# Nanobody mutations at the interface with a bacterial winged helix-turn-helix transcriptional regulator

The target is a bacterial winged helix-turn-helix transcriptional regulator.

Target sequence: MALRVVFPTKSSGAADRCAREILETVPLVMRVVRAEMRRQGALVVSVPQFRALAFVERHPGVSLAGVAEHLGVTAPTASTIVDRLVRRGLVGRVPDPEERRRVVLSLTPAGGRLFARLRARARRQVATRLEGASAADLRKVTAALAVLDRLFREEARVIG

Starting nanobody binder, numbered sequentially along the chain: QVQLQESGGGLVQAGGSLRVSCAASGRPLSVYIAAWFRQAPGKEREFLAAMGGYTNTDYGDSVRGRFTISRDYAKNSVDLQLDGLRPEDTAVYYCAAGRGGYRRGRERSYTYWGQGTQVTVSS

Predicted complex (target, then binder):
Amino acid sequence: MALRVVFPTKSSGAADRCAREILETVPLVMRVVRAEMRRQGALVVSVPQFRALAFVERHPGVSLAGVAEHLGVTAPTASTIVDRLVRRGLVGRVPDPEERRRVVLSLTPAGGRLFARLRARARRQVATRLEGASAADLRKVTAALAVLDRLFREEARVIG
Amino acid sequence: QVQLQESGGGLVQAGGSLRVSCAASGRPLSVYIAAWFRQAPGKEREFLAAMGGYTNTDYGDSVRGRFTISRDYAKNSVDLQLDGLRPEDTAVYYCAAGRGGYRRGRERSYTYWGQGTQVTVSS
């Protein structure tokens, strides 16, 4: 027997219906974000570069392997993306304090400022689509997202 | 090794504000998740706030909306703005830094700790 046994869950009807709604709705929101990044990307950063900045911003001290896993790309591809960000002074490579041969990643101050501006622009585009919603509906959406954040924040796992 | 030093504590009237600051030396704080905790006499250490890079923040329920964490990368520091202070906020406030953990509210997620700064809120 493995270290962990998985039991069938009880009814998944409500969870399955909710998951379907998430899978159908979230991409609509992300399309708005991706369109904004495409409009700005040729002048600022590409979508993969933005995703890398976002991940390093959330996980200071992450390895290149961690970036590759997050982006769903090969290590050489992640290396190319990160190298471009480093050459632009947006990401720094720092020796791992606990494993000298290892290098970890963080945003530079310039990278942090750029990411904050890009995030703010994307947020404004999403906010424009929300302008027709009532205050009550916005509170419902915000509450629902807090639940999702709690449920999915703990799903970051060791891949390996 | 990173070394952390808190400052900005003191005595304040209820309803007042303070800003506590944590300066890091030895290593850039930018490669760590930075956090603030506090401990009142006879109580366990309580999570207040944590910050990843520039905008990624988490707050403890008791201080959400009243306290604000921020970083200054040029000064290699992390600050906590304490607003709407109450006598029950009286405690020693500790800065912490850690790597890799996703449970930011837990003490064991943080390897490095400052010596703390006293905040006292009077009636």
């Amino acid at each position: 027997m493995a270290l962990r046994v998985v039991f069938p869950t009880k009814s998944s009807g409500a969870a399955d219906r909710c998951a379907r709604e998430i899978l159908e709705t979230v991409p609509l929101v992300m399309r708005v974000v991706r369109a904004e990044m495409r409009r700005q990307g040729a002048l600022v950063v590409s979508v993969p570069q933005f995703r890398a900045l976002a991940f390093v911003e959330r996980h200071p001290g992450v390895s290149l392997a961690g970036v590759a896993e997050h982006l769903g790309v090969t290590a050489p591809t992640a290396s190319t993306i990160v190298d471009r960000l480093v050459r632009r002074g947006l990401v720094g490579r720092v020796p791992d304090p606990e494993e000298r041969r290892r290098v970890v990643l963080s945003l530079t101050p310039a990278g942090g400022r750029l990411f904050a501006r890009l995030r703010a622009r994307a947020r404004r585009q999403v906010a424009t689509r929300l302008e027709g919603a009532s205050a009550a509906d916005l509170r419902k959406v915000t509450a629902a997202l807090a639940v999702l954040d709690r449920l999915f924040r703990e799903e970051a796992r060791v891949i390996g | 090794q990173v070394q952390l030093q808190e400052s900005g504590g003191g005595l304040v009237q209820a309803g007042g504000s303070l800003r506590v600051s944590c300066a890091a030396s030895g290593r850039p704080l930018s490669v760590y998740i930075a956090a603030w905790f506090r401990q009142a006499p006879g109580k366990e250490r309580e999570f207040l706030a944590a910050m990843g890079g520039y905008t990624n923040t988490d707050y403890g329920d008791s201080v959400r909306g009243r306290f604000t964490i921020s970083r200054d990368y040029a000064k290699n520091s992390v600050d906590l703005q304490l607003d709407g202070l109450r006598p029950e906020d009286t405690a020693v406030y500790y800065c912490a830094a850690g790597r890799g953990g996703y449970r930011r509210g837990r003490e064991r997620s943080y390897t490095y700790w400052g010596q703390g700064t006293q905040v006292t809120v009077s009636s």

All structures and effects on binding described here come from computational prediction, not from measurement.

## CDR2 and the flanking loops

Trial 1 applies p.Val31Ser and p.Thr55Ser to the starting design, the initial reference. The binder's Val31, in CDR1, lies against target Val94, and its Thr55, in CDR2, hydrogen-bonds to target Glu57 and Arg119. Predicted affinity decreases sharply. No reliable binding arrangement emerges, possibly because both serines offer less nonpolar surface than the branched residues they replace.

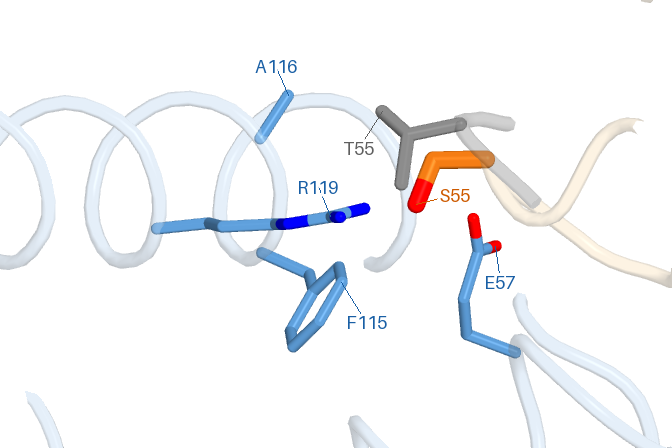
Mutation p.Thr55Ser overlaid on the earlier pose, with the old side chain gray, the new one orange, and target Glu57, Phe115, Ala116 and Arg119 blue. Throughout, dashed lines are the polar contacts of just the one model drawn; the description keeps to bonds found in a majority of the models.

Trial 2 combines p.Asn56Glu in CDR2 with p.Tyr102Gln in CDR3. Asn56 contacts target Arg58 and bonds through its backbone to target Glu57, while Tyr102 rests on target His59. Predicted affinity is essentially unchanged, and the reference stays. Glu56 preserves both contacts, whereas Gln102 only grazes target Val158. A new salt bridge from binder Arg106 to target Glu155 may offset the lost aromatic packing.

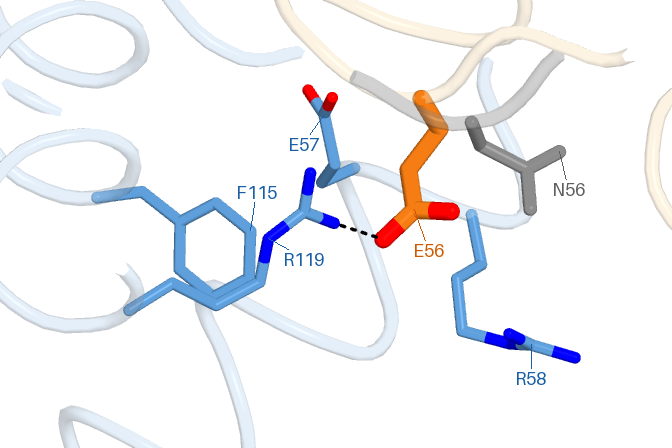
Mutation p.Asn56Glu beside target Glu57, Arg58, Phe115 and Arg119.

Trial 3 pairs p.Ser30Ile with p.Thr55Ser. Ser30, in CDR1, only brushes target Pro60, Ser106 and Leu107, and Thr55 bonds to target Glu57 and Arg119. The variant is less likely to bind, by the model, and its placement is uncertain. Serine at 55 is shared with trial 1, suggesting that threonine's methyl group matters, although neither trial isolates it.

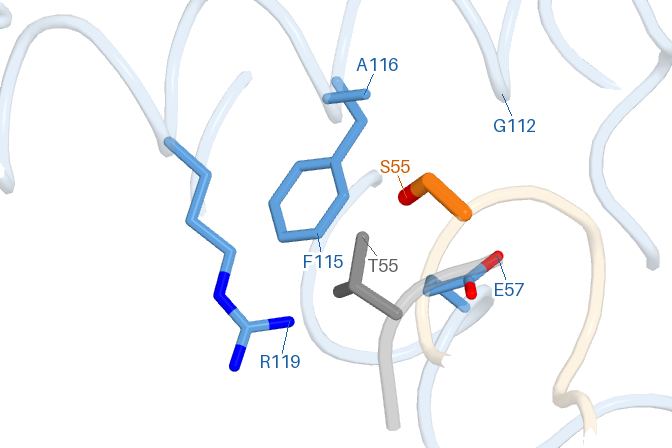
Mutation p.Thr55Ser near target Glu57, Phe115, Ala116 and Arg119.

Trial 4 introduces p.Thr55Val and p.Tyr102Trp, replacing the hydroxyl that bonds to target Glu57 and Arg119 and the ring that meets target His59. The modelled interface improves, and this variant becomes the reference. Val55 keeps the backbone bond to Glu57 and nestles against target Phe115, Ala116 and Arg119, so this patch appears to suit a nonpolar branch. Trp102 meets target Arg157, and binder Gly100 and Gly101 gain backbone bonds to target Pro60 and His59. Either mutation could be responsible.

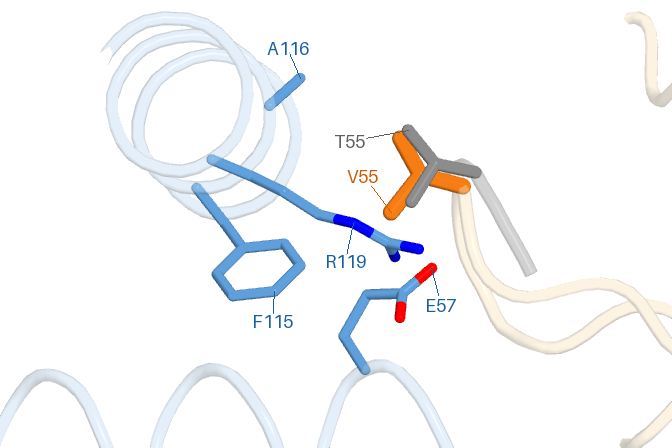
Mutation p.Thr55Val with target Glu57, Phe115, Ala116 and Arg119.

Trial 5 tests p.Gly52Leu and p.Gly100Asp. Gly52, in CDR2, sits loosely by target Glu57, Arg58 and Pro60, and Gly100, in CDR3, shares a backbone hydrogen bond with Pro60. Predicted affinity is lower. Leu52 reaches target Arg58, but Asp100 finds no lasting partner, and binder Gly101 and Arg104 lose their bonds to target His59 and Arg58. The added bulk may keep CDR3 from lying close to the target.

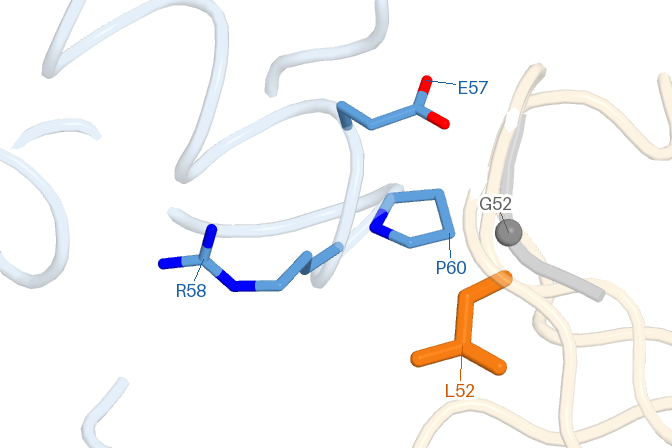
Mutation p.Gly52Leu next to target Glu57, Arg58 and Pro60.

Trial 6 makes p.Val55Ser and p.Gly101Tyr. Val55 covers target Phe115, Ala116 and Arg119, while Gly101 forms backbone bonds with target His59 and Val158. The modelled interface deteriorates. Ser55 hydrogen-bonds to Arg119 but gives up the packing, again suggesting that a small polar residue fits poorly here. Tyr101 makes no persistent contact, and binder residues 100, 102 and 103 also lose interactions.

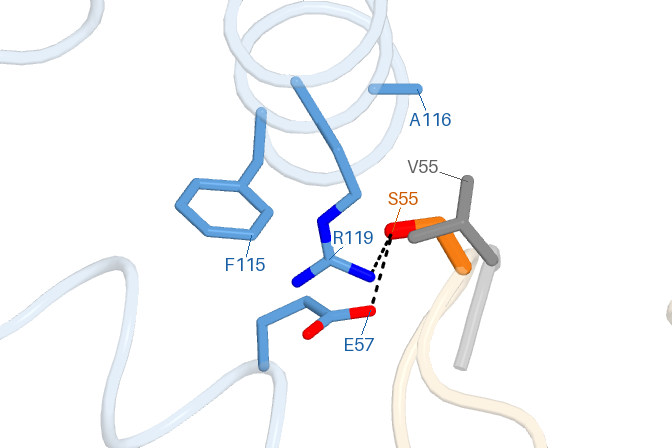
Mutation p.Val55Ser facing target Glu57, Phe115, Ala116 and Arg119.

Trial 7 joins p.Gly52Ala to p.Gly101Tyr, altering the glycine near target Arg58 and the one bonded to target His59 and Val158. Predicted affinity increases, and both mutations enter the reference. The binder shifts position: Ala52 meets target Arg58, while Tyr101 hydrogen-bonds to target Asp149 and lies against target Arg153. Binder Gly100 loses its bond to target Pro60, and Trp102 moves to Arg58. The same tyrosine has no partner in trial 6, so its value probably depends on the surrounding residues and the pose.

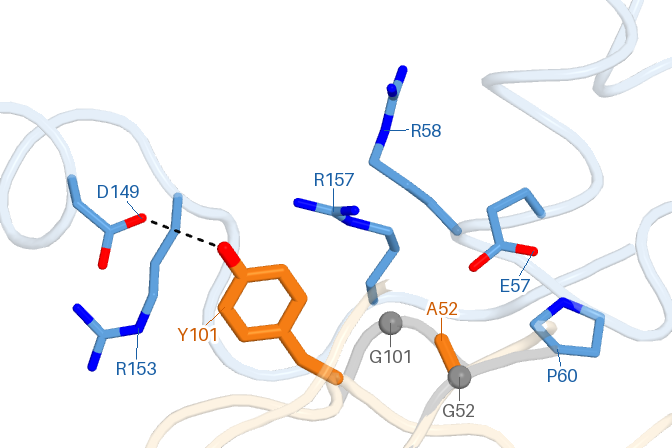
Mutations p.Gly101Tyr and p.Gly52Ala, with the old binder overlaid on the new pose, among target Glu57, Arg58, Pro60, Asp149 and Arg153.

## The stretch facing target Glu57 and its neighbors

Trial 8 comprises p.Ala52Tyr and p.Gly53Leu. Ala52 touches target Arg58, and Gly53 is hydrogen-bonded to target Glu57, backbone to backbone. Predicted affinity is much lower, with no dependable pose. Two large side chains probably cannot fit where the backbones approach so closely.

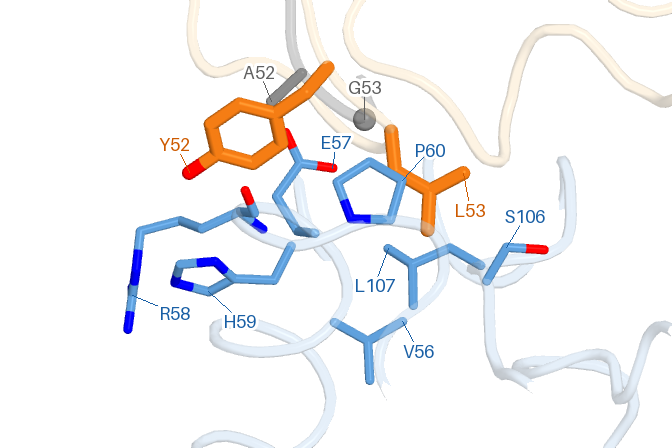
Mutations p.Ala52Tyr and p.Gly53Leu overlaid on the earlier pose near target Glu57, Arg58, His59 and Pro60.

Trial 9 carries p.Tyr32Leu and p.Tyr54Gly. Tyr32, in CDR1, rests on target Pro97. Tyr54, in CDR2, spans target Leu107, Thr108, Pro109 and Gly112 and bonds through its backbone to target Glu57. By the model, this variant is far less likely to bind. It has no well-defined placement, plausibly because two broad aromatic contacts disappear together.

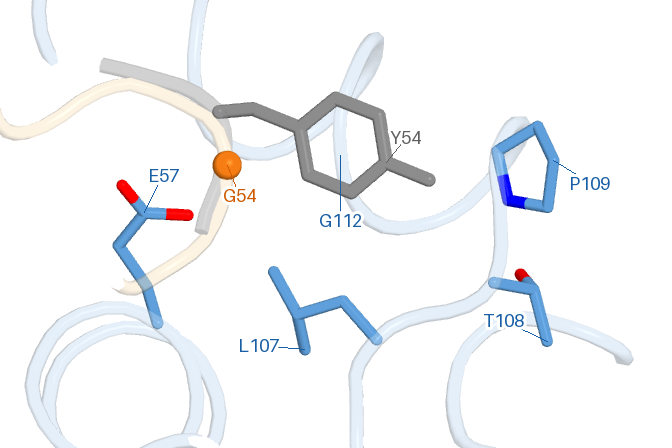
Mutation p.Tyr54Gly overlaid on the earlier pose beside target Leu107, Thr108, Pro109 and Gly112.

Trial 10 examines p.Tyr54Ile and p.Trp102Arg, replacing the rings that lie on the target's Leu107 to Gly112 patch and on its Arg58, respectively. Predicted affinity decreases. In a shifted pose, Ile54 keeps its backbone bond but packs only against target Gly112, Arg102 scarcely reaches target Glu155, and binder Tyr101 loses target Asp149 and Arg153. Isoleucine may cover too little of the patch, and a positive charge may be unwelcome near Arg58.

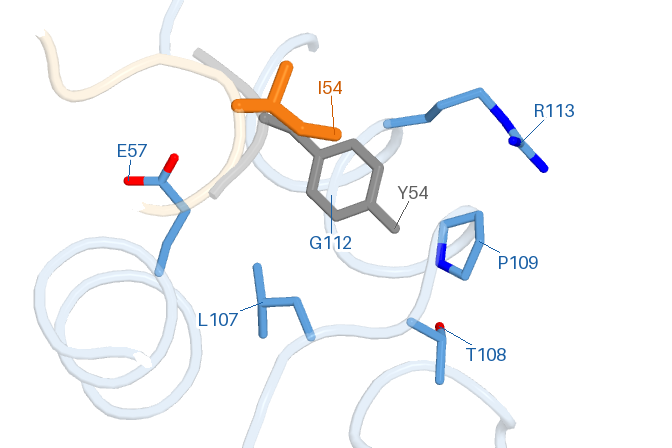
Mutation p.Tyr54Ile with target Glu57, Leu107, Pro109 and Gly112.

Trial 11 tests p.Val55Ile with p.Arg106Tyr. Val55 contacts target Glu57, Phe115, Ala116 and Arg119. Arg106, in CDR3, forms a salt bridge with target Glu155 but lies near the like-charged target Arg153. The modelled interface holds about level, and neither mutation is kept. Ile55 reproduces valine's contacts, consistent with a preference for branched nonpolar residues. Tyr106 has no stable partner, so losing both an attraction and a repulsion may roughly cancel out.

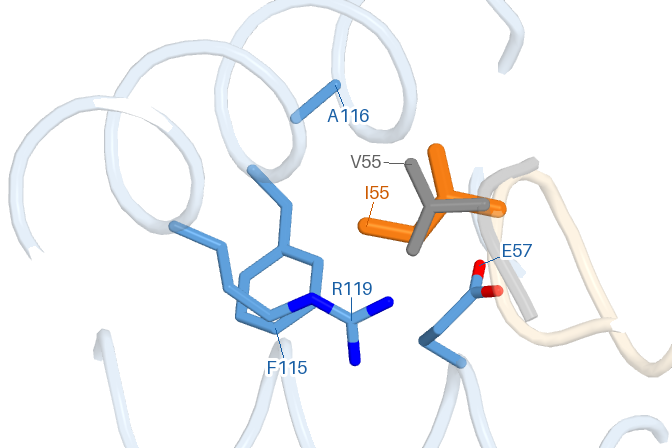
Mutation p.Val55Ile against target Glu57, Phe115, Ala116 and Arg119.

## CDR1 and positions in the other loops

Trial 12 introduces p.Val31Pro and p.Tyr32Glu. Val31 lies against target Gly61, Val94 and Pro97, and Tyr32 also covers Pro97. The modelled interface deteriorates severely, and no pose can be trusted. Proline may distort the loop, while glutamate removes a ring and brings negative charge toward target Asp96 and Glu98.

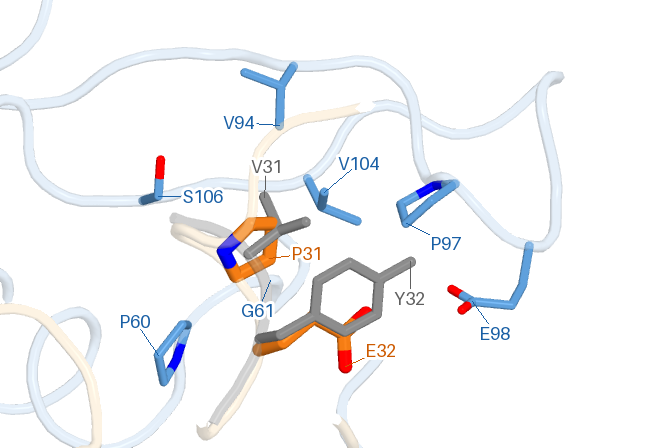
Mutations p.Val31Pro and p.Tyr32Glu overlaid on the earlier pose near target Gly61, Val94, Pro97 and Glu98.

Trial 13 combines p.Ala52Phe and p.Arg106Leu. Ala52 sits against target Arg58, and Arg106 pairs with target Glu155. Predicted affinity decreases steeply. Phe52 only skims target Glu57 and Arg58, Leu106 makes no lasting contact, and binder Tyr101 loses its bond to target Asp149. Because trial 11 tolerates the loss of Arg106, bulk at 52 is the likelier cause, though the contacts do not fully explain so large a drop.

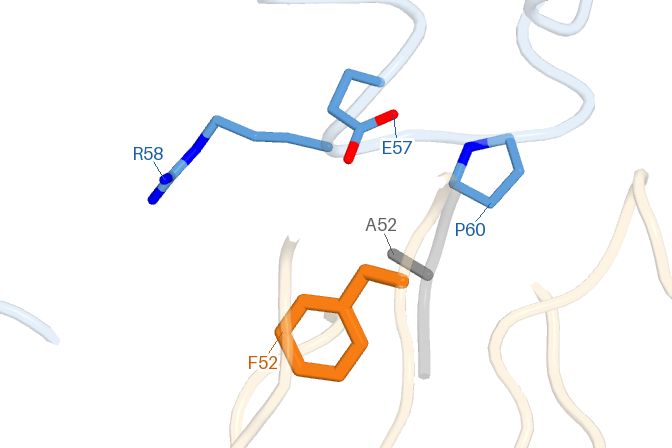
Mutation p.Ala52Phe beside target Glu57, Arg58 and Pro60.

Trial 14 applies p.Ile33Pro and p.Asn56Met. Ile33, in CDR1, contacts target Pro60, and Asn56 hydrogen-bonds to target Glu57 and Arg119. Predicted affinity is higher, making this variant the reference. Met56 retains the backbone bond to Glu57 and extends across target Glu57, Arg58, Phe115 and Arg119, while Pro33 stays on Pro60. Binder Pro28, Val31 and Tyr32 gain contacts with target Pro97, Val104 and Glu98, respectively, although Trp102 leaves Arg58 and Val55 leaves Arg119. Broader nonpolar packing and a stiffer CDR1 may both contribute.

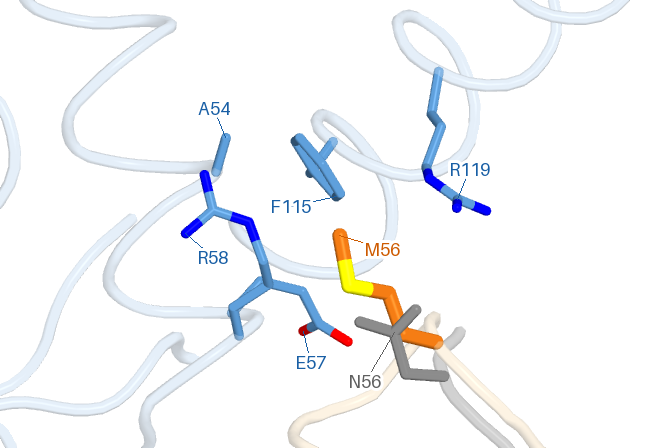
Mutation p.Asn56Met among target Glu57, Arg58, Phe115 and Arg119.

Trial 15 pairs p.Tyr32Val with p.Arg108Tyr. Tyr32 lies on target Pro97 and Glu98 and hydrogen-bonds to the latter, whereas Arg108, in CDR3, has no consistent target contact. The model rates this variant much less likely to bind and cannot place it reliably. Losing the ring and hydroxyl at 32 is the more direct explanation, though an indirect effect through CDR3 remains possible.

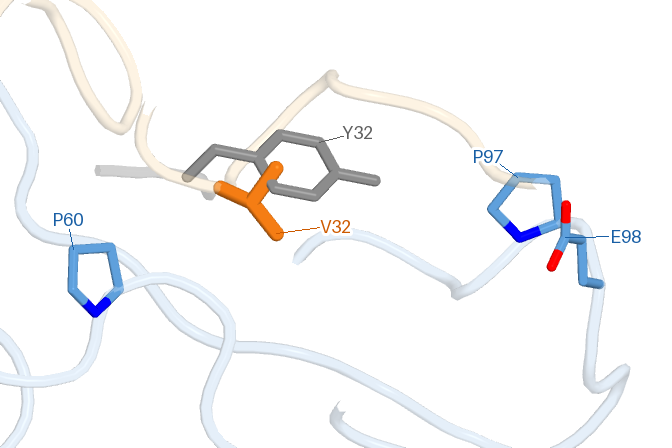
Mutation p.Tyr32Val near target Pro60, Pro97 and Glu98.

## The interface as a whole

The best design is that of trial 14, carrying p.Ile33Pro, p.Gly52Ala, p.Thr55Val, p.Asn56Met, p.Gly101Tyr and p.Tyr102Trp. Its interface is modelled with confidence, and its predicted affinity is far higher than that of the starting design.

Final sequence: QVQLQESGGGLVQAGGSLRVSCAASGRPLSVYPAAWFRQAPGKEREFLAAMAGYVMTDYGDSVRGRFTISRDYAKNSVDLQLDGLRPEDTAVYYCAAGRGYWRRGRERSYTYWGQGTQVTVSS

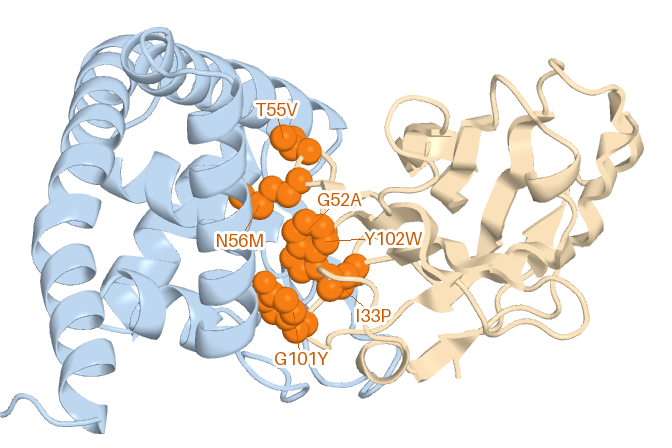
The whole final complex, with the target pale blue, the binder pale orange and the side chains that differ from the start as orange spheres.

The predictions favor a binder whose residues 53 to 56 hold target Glu57 through backbone hydrogen bonds. Around this anchor, they prefer small residues at binder positions 52 and 53, tyrosine at 54 over target Pro109 and Gly112, and nonpolar side chains toward target Phe115: valine or isoleucine at 55 and methionine at 56.

In CDR1, the favored arrangement places Val31 on target Val94, Tyr32 on target Pro97 and Glu98, and Pro33 on target Pro60. In CDR3, Tyr101 meets target Asp149 and Arg153, while binder arginines pair with acidic target residues: Arg99 with Asp96 and Glu98, and Arg103 and Arg104 with Asp149. Positions 102 and 106 appear more tolerant.

The predictions argue against bulk at 52 and 53, serine at 55, and replacing Val31 or the tyrosines at 32 and 54. Because every trial changes two residues, each of these preferences is an inference from paired mutations.